# Mutating a nanobody against a SEA domain-containing protein

The target, a SEA domain-containing protein from Spiruromorpha: MILVPSLFTATTFLAVYRFIINFTDLPYSNELRNPYTKQYIRISRQISNAFKNILASLPGQHNISIIGYRYQQVLGTLVTIEVTSRKAEPKLRKIIEKAIRTGYIGGYAVGFDGFEYYTLKGH

The starting nanobody: QVQLVETGGGLVQPGGSLRLSCTASGFDLSKSSATWYRQAPGKQRELVAVIKRKSSKTNYTDSVRGRFTISRDNTKNMVYLQMNSLKPEDTAVYYCNVSVGGSWGQGTQVTVSS

Here is the predicted structure of the unmutated complex.
């Protein structure tokens, strides 16, 4: 009996979604420019954990990365967050928008001014 | 659903003043930052001023700082923009927005011309 080996035809799809969100009461500081500071690490962990909780309703595993912090003259601190998923998440934008409408992500005040959303081409 | 109505625009001479009002319905303004934007013909909509939710701290784009004052009255669910020392460069349609609502109203035209 000769078994023909199956080719692994796994389609690995990594979808990356980028959000830019105004954290309205988060002061911008020099520490937030440097990812190795204690303040950067602590705040990024808090925001990442908040995103994980918001996405808990989605099946599957999601990786949350805080890409960085930048200053906008009128708005103050804008945070860039990426969500990585093994599959397309068509509901993701609406879930995050619903969270912003509550006014808070992880105890931080947030708003839609300066909000951006991108679907990055995945590999 | 959040509805925003801007009023108080008009024609004014350089150096004049106008007070813009923004009424929000379907949303409690005390729970959000409020923002004024403006859009001149052929230009992108730009941020003008913000009043933050908790501290009521304000901030402004550099071109209006010292001339414009954003304020709010949470009991009336209103946001204001007091515009003093108006310049022709301030000519635009002015829009308010609430940071957690994301809706745009019709705006109010401000024209500064001699």
């Amino acid at each position: 009996m000769i078994l023909v080996p199956s080719l692994f035809t796994a389609t690995t799809f990594l979808a990356v979604y980028r959000f830019i969100i105004n954290f309205t009461d988060l002061p911008y500081s020099n520490e937030l420019r440097n990812p190795y500071t204690k303040q950067y690490i602590r705040i990024s962990r808090q925001i990442s954990n908040a995103f994980k909780n918001i996405l808990a309703s989605l099946p599957g595993q999601h990786n949350i990365s805080i890409i960085g912090y930048r200053y906008q003259q009128v708005l103050g601190t804008l945070v860039t967050i990426e969500v990585t998923s093994r599959k397309a998440e068509p509901k993701l934008r609406k879930i995050i928008e619903k969270a912003i409408r509550t006014g808070y992500i992880g105890g931080y005040a947030v708003g839609f001014d300066g909000f951006e959303y991108y679907t990055l081409k995945g590999h | 659903q959040v509805q925003l109505v801007e009023t108080g625009g008009g024609l004014v001479q350089p150096g004049g003043s106008l007070r813009l009002s923004c009424t929000a319905s379907g949303f409690d303004l005390s729970k959000s930052s409020a923002t004024w934007y403006r859009q001149a013909p052929g230009k992108q909509r730009e941020l003008v001023a913000v009043i933050k939710r908790k501290s009521s701290k304000t901030n402004y784009t550099d071109s209006v700082r010292g001339r414009f004052t954003i304020s709010r009255d949470n009991t009336k669910n209103m946001v204001y923009l007091q515009m003093n020392s108006l310049k022709p460069e301030d000519t635009a349609v002015y829009y308010c927005n609430v940071s957690v609502g994301g809706s745009w109203g019709q705006g109010t035209q401000v024209t500064v011309s001699s």

The site spans two main stretches of the target, Tyr71 to Leu75 and Ile100 to Asp113, plus Thr24 in a loop. The nanobody meets it with framework residues and all three complementarity-determining regions (CDRs). Numbering is sequential along each chain.

All structures and effects on binding are computed rather than measured. Each variant mutates the template, meaning the best nanobody so far, which is replaced only when a variant ranks higher.

## Variant 1

The mutations are threonine 35 to asparagine in CDR1 and arginine 53 to phenylalanine in CDR2. Thr35 hydrogen-bonds to and rests against target Asp113, as Arg53 does with target Tyr104.

The variant ranks far lower, and no reliable complex is predicted. Phenylalanine cannot supply arginine's hydrogen bonds and asparagine may fit poorly, so either could be responsible.

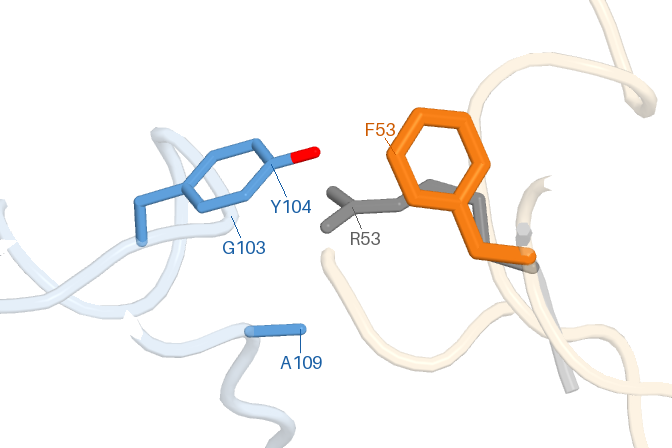
Arginine 53 to phenylalanine near target Gly103, Tyr104 and Ala109, with the old side chain gray, the new one orange and the target blue. These views use one predicted model apiece and draw its polar contacts as dashes; the discussion ignores those that don't recur across predictions.

## Variant 2

Arginine 53 to glutamate is paired with valine 100 to threonine in CDR3. Arg53 bonds to target Tyr104, and Val100 lies against target Arg101.

The result is a far poorer predicted binder with no dependable placement. The charge reversal, the added polarity at a packing position, or both may be to blame.

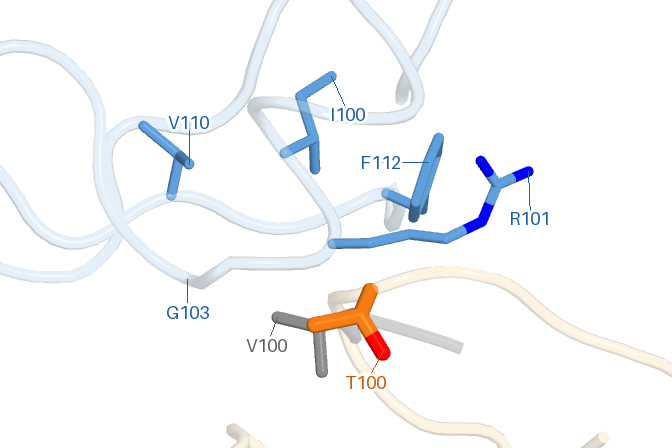
Valine 100 to threonine, laid onto the template's pose, near target Arg101, Gly103 and Phe112.

## Variant 3

This variant combines serine 33 to threonine, serine 99 to arginine and valine 100 to threonine. Ser33 in CDR1 grazes target Thr24, Ser99 in CDR3 shares a backbone hydrogen bond with target Phe112, and Val100 touches target Arg101.

By the model, it is far less likely to bind, and its position is uncertain. Arginine might disturb the backbone pairing, but the three effects cannot be separated.

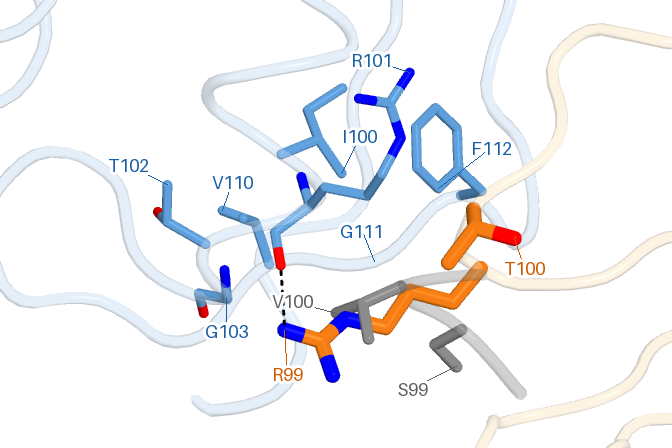
Serine 99 to arginine and valine 100 to threonine near target Arg101, Gly111 and Phe112.

## Variant 4

The sole mutation is asparagine 59 to isoleucine in CDR2. Asn59 hydrogen-bonds to the backbone of target Gln73.

The design ranks far lower and finds no convincing orientation. Isoleucine's side chain cannot hydrogen-bond, which suggests that the amide helps anchor the nanobody.

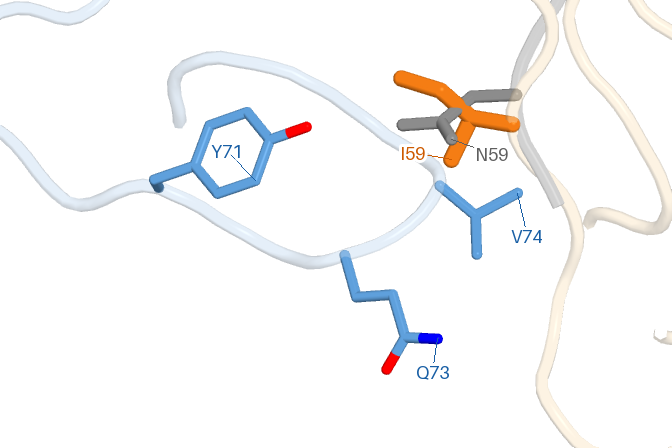
Asparagine 59 to isoleucine beside target Tyr71, Gln73 and Val74.

## Variant 5

Lysine 57 to alanine accompanies valine 100 to isoleucine. Lys57 in CDR2 has no persistent target contact, while Val100 rests on target Arg101.

This is a better predicted binder and becomes the template. Ala57 also lacks a lasting contact, but the nanobody's Ile100 reaches target Gly103 as well as Arg101. Extra nonpolar packing is a plausible cause, although neither mutation is tested alone.

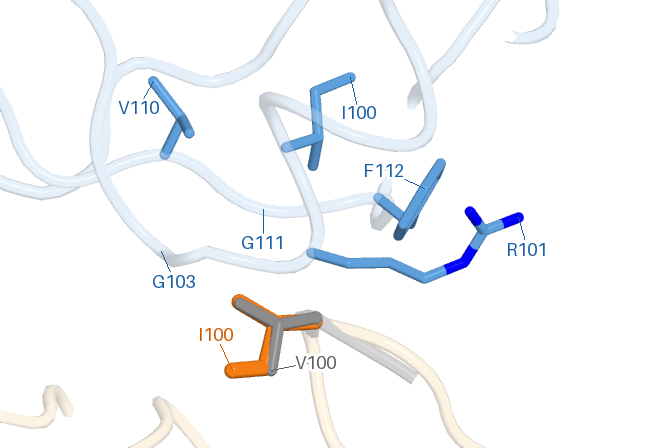
Valine 100 to isoleucine near target Arg101, Gly103 and Val110.

## Variant 6

Aspartate 28 to threonine in CDR1 joins glycine 101 to serine and glycine 102 to threonine in CDR3. Gly101 brushes target Phe112, and the other two make no regular contact.

The variant ranks higher, so all three mutations are carried forward. Thr102 now lies against target Phe112, while positions 28 and 101 gain no contacts. The new packing or a stiffer loop may outweigh the loss of two template hydrogen bonds, from Asn59 to the target's Val74 backbone and from Ser99 to target Asp113.

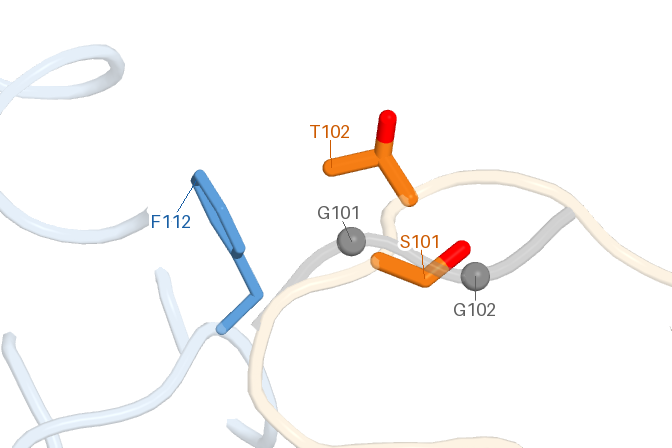
Glycine 101 to serine and glycine 102 to threonine beside target Phe112.

## Variant 7

CDR2 receives lysine 52 to arginine and asparagine 59 to aspartate. Lys52 and Asn59 hydrogen-bond to the target backbone at Thr24 and Gln73, respectively.

Binding is far less likely, by the model. Arg52 bonds instead to the backbone of target Val74 and Leu75, Asp59 also shifts to Val74, and Thr35 loses its packing against target Asp113. The new bonds may draw the nanobody out of its better alignment.

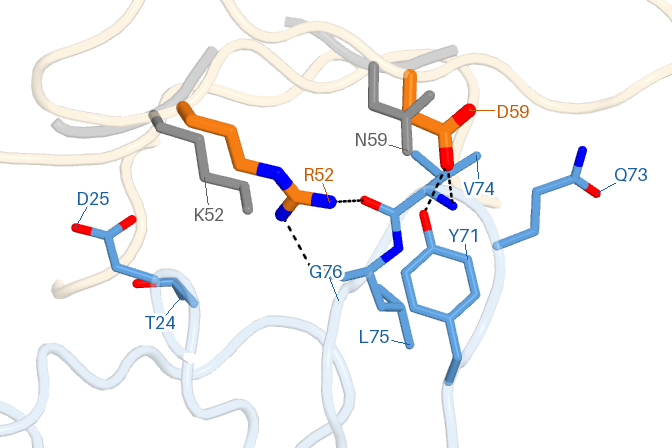
Lysine 52 to arginine and asparagine 59 to aspartate near target Thr24, Gln73, Val74 and Leu75.

## Variant 8

Threonine 35 to alanine is combined with asparagine 59 to isoleucine. The old side chains bond to target Asp113 and the target's Gln73 backbone, respectively.

The pair ranks far lower, without a trustworthy complex. Both side chains lose their hydrogen-bonding groups, and variant 4 suggests that Ile59 alone could explain the drop.

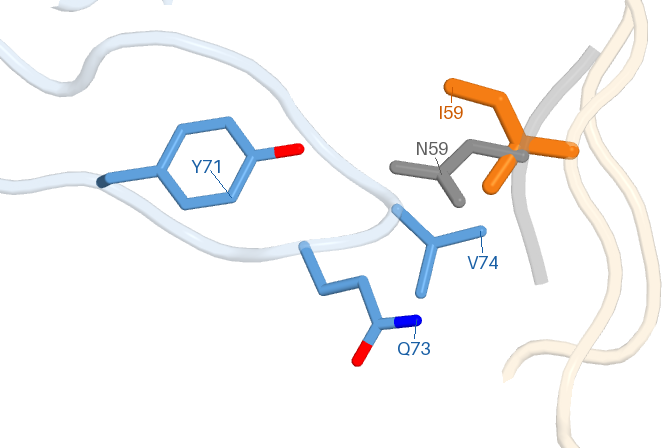
Asparagine 59 to isoleucine near target Tyr71, Gln73 and Val74.

## Variant 9

Here the mutations are lysine 54 to glutamate and isoleucine 100 to tyrosine. Lys54 in CDR2 skims target Asp25 and Tyr104, and the nanobody's Ile100 leans on target Arg101.

The outcome is a poorer predicted binder. Tyr100 contacts target Arg101 and Gly103, but Glu54 brings a negative charge near target Asp25, and framework Tyr37 stops packing against target Asp113. Repulsion or the bulkier ring could account for the decline.

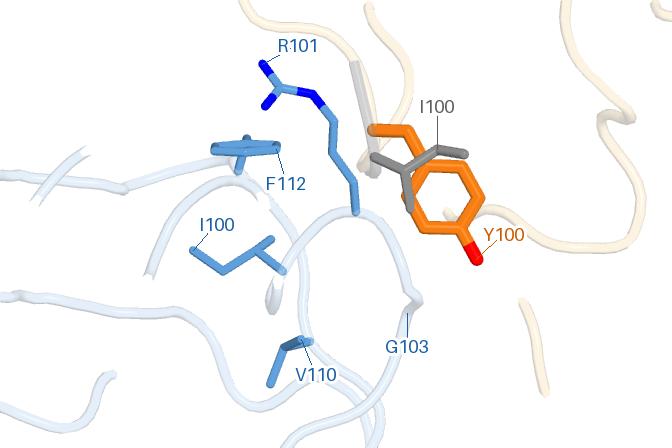
Isoleucine 100 to tyrosine near target Arg101, Gly103 and Phe112.

## Variant 10

Lysine 52 to serine changes the residue that bonds to the backbone of target Thr24.

This variant is far less likely to bind, by the model, and cannot be placed reliably. Serine is probably too short to reach that backbone, and it also lacks lysine's charge.

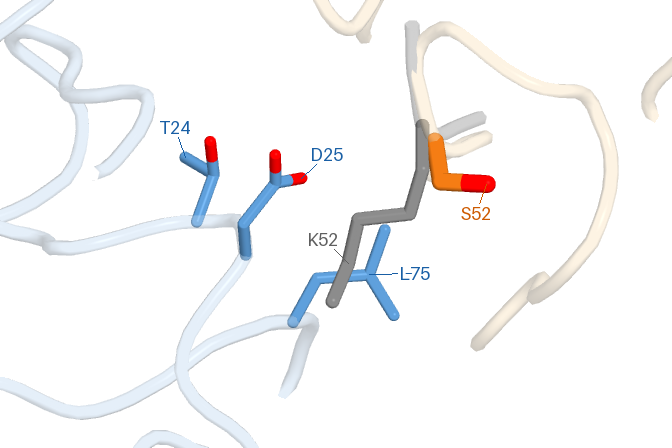
Lysine 52 to serine near target Thr24, Asp25 and Leu75.

## Variant 11

Threonine 35 to lysine replaces a side chain that both touches and hydrogen-bonds to target Asp113.

It ranks far lower, with no well-defined binding mode. Although lysine complements aspartate in charge, it is probably too long for a space that suits threonine.

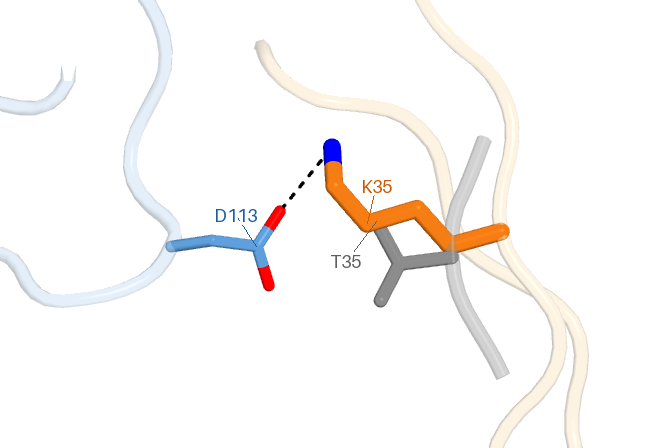
Threonine 35 to lysine beside target Asp113.

## Variant 12

Arginine 53 to glutamate comes with asparagine 59 to aspartate. In the template, these positions bond to target Tyr104 and the target's Gln73 backbone.

The design is a far poorer predicted binder. Glu53 bonds to target Thr24 but sits near the like-charged Asp25. Asp59 bonds to target Tyr71 and Val74, and the nanobody's Lys52 and Tyr60 gain hydrogen bonds too. However, Thr35 and Tyr37 both lose their packing against target Asp113, and the added bonds apparently cannot offset this loss and the repulsion.

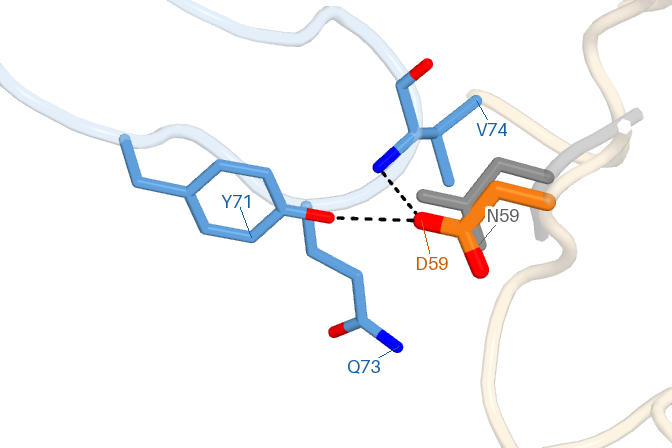
Asparagine 59 to aspartate beside target Tyr71, Gln73 and Val74.

## Variant 13

Arginine 53 to tyrosine and isoleucine 100 to glutamate alter the residues touching target Tyr104 and Arg101, respectively.

The combination ranks far lower and yields no credible complex. Glutamate might have paired with target Arg101, but giving up nonpolar packing, Arg53 or both seems to cost more.

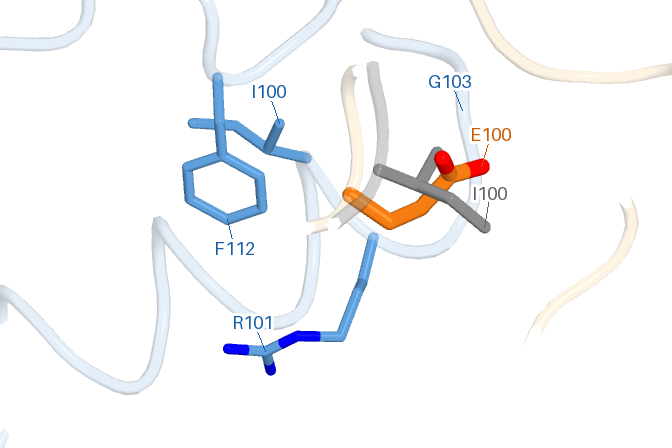
Isoleucine 100 to glutamate near target Arg101, Gly103 and Phe112.

## Variant 14

The mutations are threonine 35 to aspartate, lysine 52 to tyrosine and serine 99 to tryptophan. The old residues bond to target Asp113, Thr24 and Phe112, respectively.

By the model, binding is less likely. The nanobody docks differently: Asp35 forms a salt bridge with target Arg18, Tyr52 meets target Ile67 and Glu82, and Trp99 lies on target Ile67, Gly68 and Thr80. Repulsion between Asp35 and target Asp113 may disfavor the original arrangement.

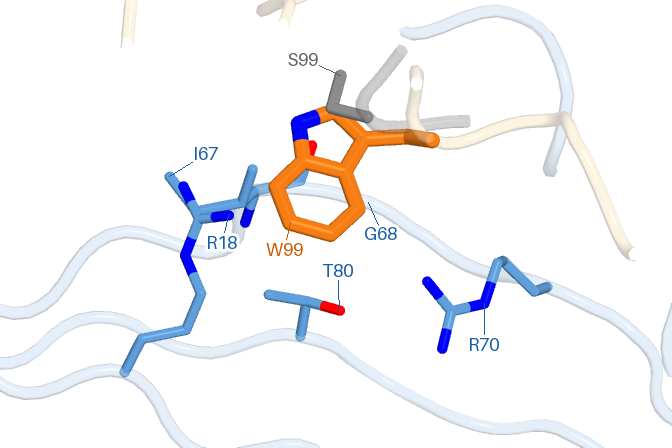
Serine 99 to tryptophan, with the template laid onto the new pose, near target Ile67, Gly68 and Thr80.

## Variant 15

Asparagine 59 to tryptophan replaces the amide that bonds to the backbone of target Gln73.

A far poorer predicted binder results. Trp59 and Lys52 both settle against target Val74, while Thr35 loses its hold on target Asp113 and Tyr37 loses its packing there. The large ring probably levers the nanobody away from that aspartate.

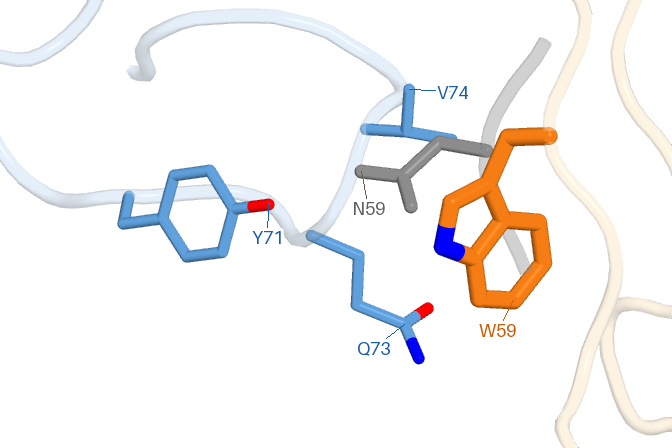
Asparagine 59 to tryptophan beside target Tyr71, Gln73 and Val74.

## Variant 16

Serine 33 to aspartate alters a CDR1 residue in only glancing contact with target Thr24.

The variant ranks higher and becomes the template. Asp33 hydrogen-bonds to and presses against Thr24. Meanwhile, Arg53 leaves target Tyr104 to lie on target Ala109 and bond to the backbone of Gly103 and Val110. The gain may come from aspartate's longer reach, the repositioned arginine or both.

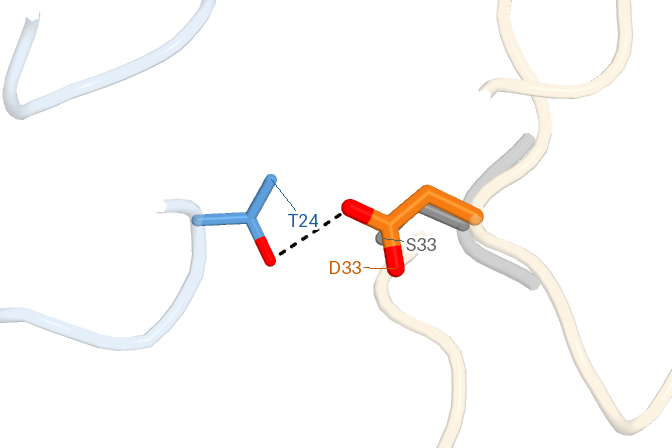
Serine 33 to aspartate beside target Thr24.

## Variant 17

Serine 99 to tryptophan is now made alone. Ser99 pairs with target Phe112 backbone to backbone.

This design ranks lower. Trp99 keeps the backbone bond and adds packing against target Arg101, Gly103 and Gly111, while framework Leu47 gains contact with target Gln72. These contacts do not explain the decline.

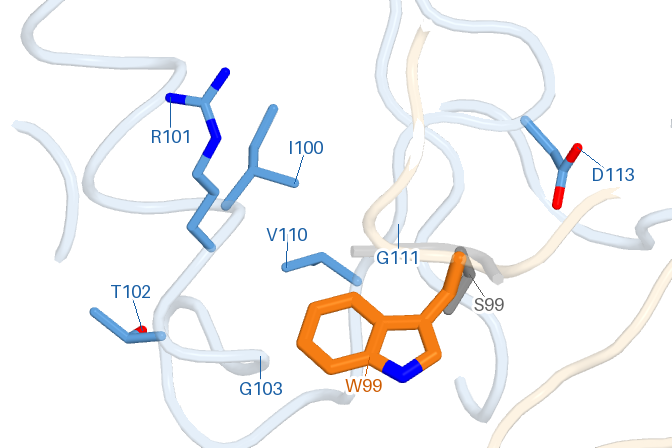
Serine 99 to tryptophan near target Arg101, Gly103 and Gly111.

## The resulting design

Variant 16 is the best overall, a far better predicted binder than the start, with a confidently modelled interface. Its new residues are Thr28, Asp33, Ala57, Ile100, Ser101 and Thr102.

Its sequence: QVQLVETGGGLVQPGGSLRLSCTASGFTLSKSDATWYRQAPGKQRELVAVIKRKSSATNYTDSVRGRFTISRDNTKNMVYLQMNSLKPEDTAVYYCNVSISTSWGQGTQVTVSS

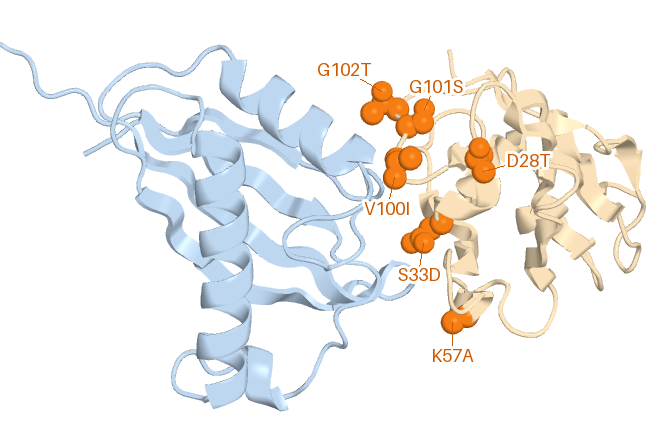
The final complex, with the target pale blue, the nanobody pale orange and side chains that differ from the start as orange spheres.

## What this target wants

The predictions favor polar side chains of the proper reach: Thr35 and Tyr37 at target Asp113, Asp33 and Lys52 at target Thr24, Asn59 at the target's Gln73 backbone, and Arg53 at its Gly103 and Val110 backbone. The nanobody's Leu47 and Val50 cover target Val74, and its Thr61 and Asp62 bond to target Gln73, though these four, like Tyr37, are never varied.

In CDR3, the favored designs keep a small serine at 99 and use medium-sized side chains for packing, with Ile100 on target Arg101 and Thr102 on target Phe112.

The predictions disfavor bulk at nanobody positions 35, 59 and 99, and every tested replacement of Lys52, Arg53 or Asn59. Glutamate at 53 or 54, near target Asp25, also appears only in poorer variants, although always alongside another mutation. Above all, they favor keeping the fit around target Asp113 over trading it for extra contacts near target Val74.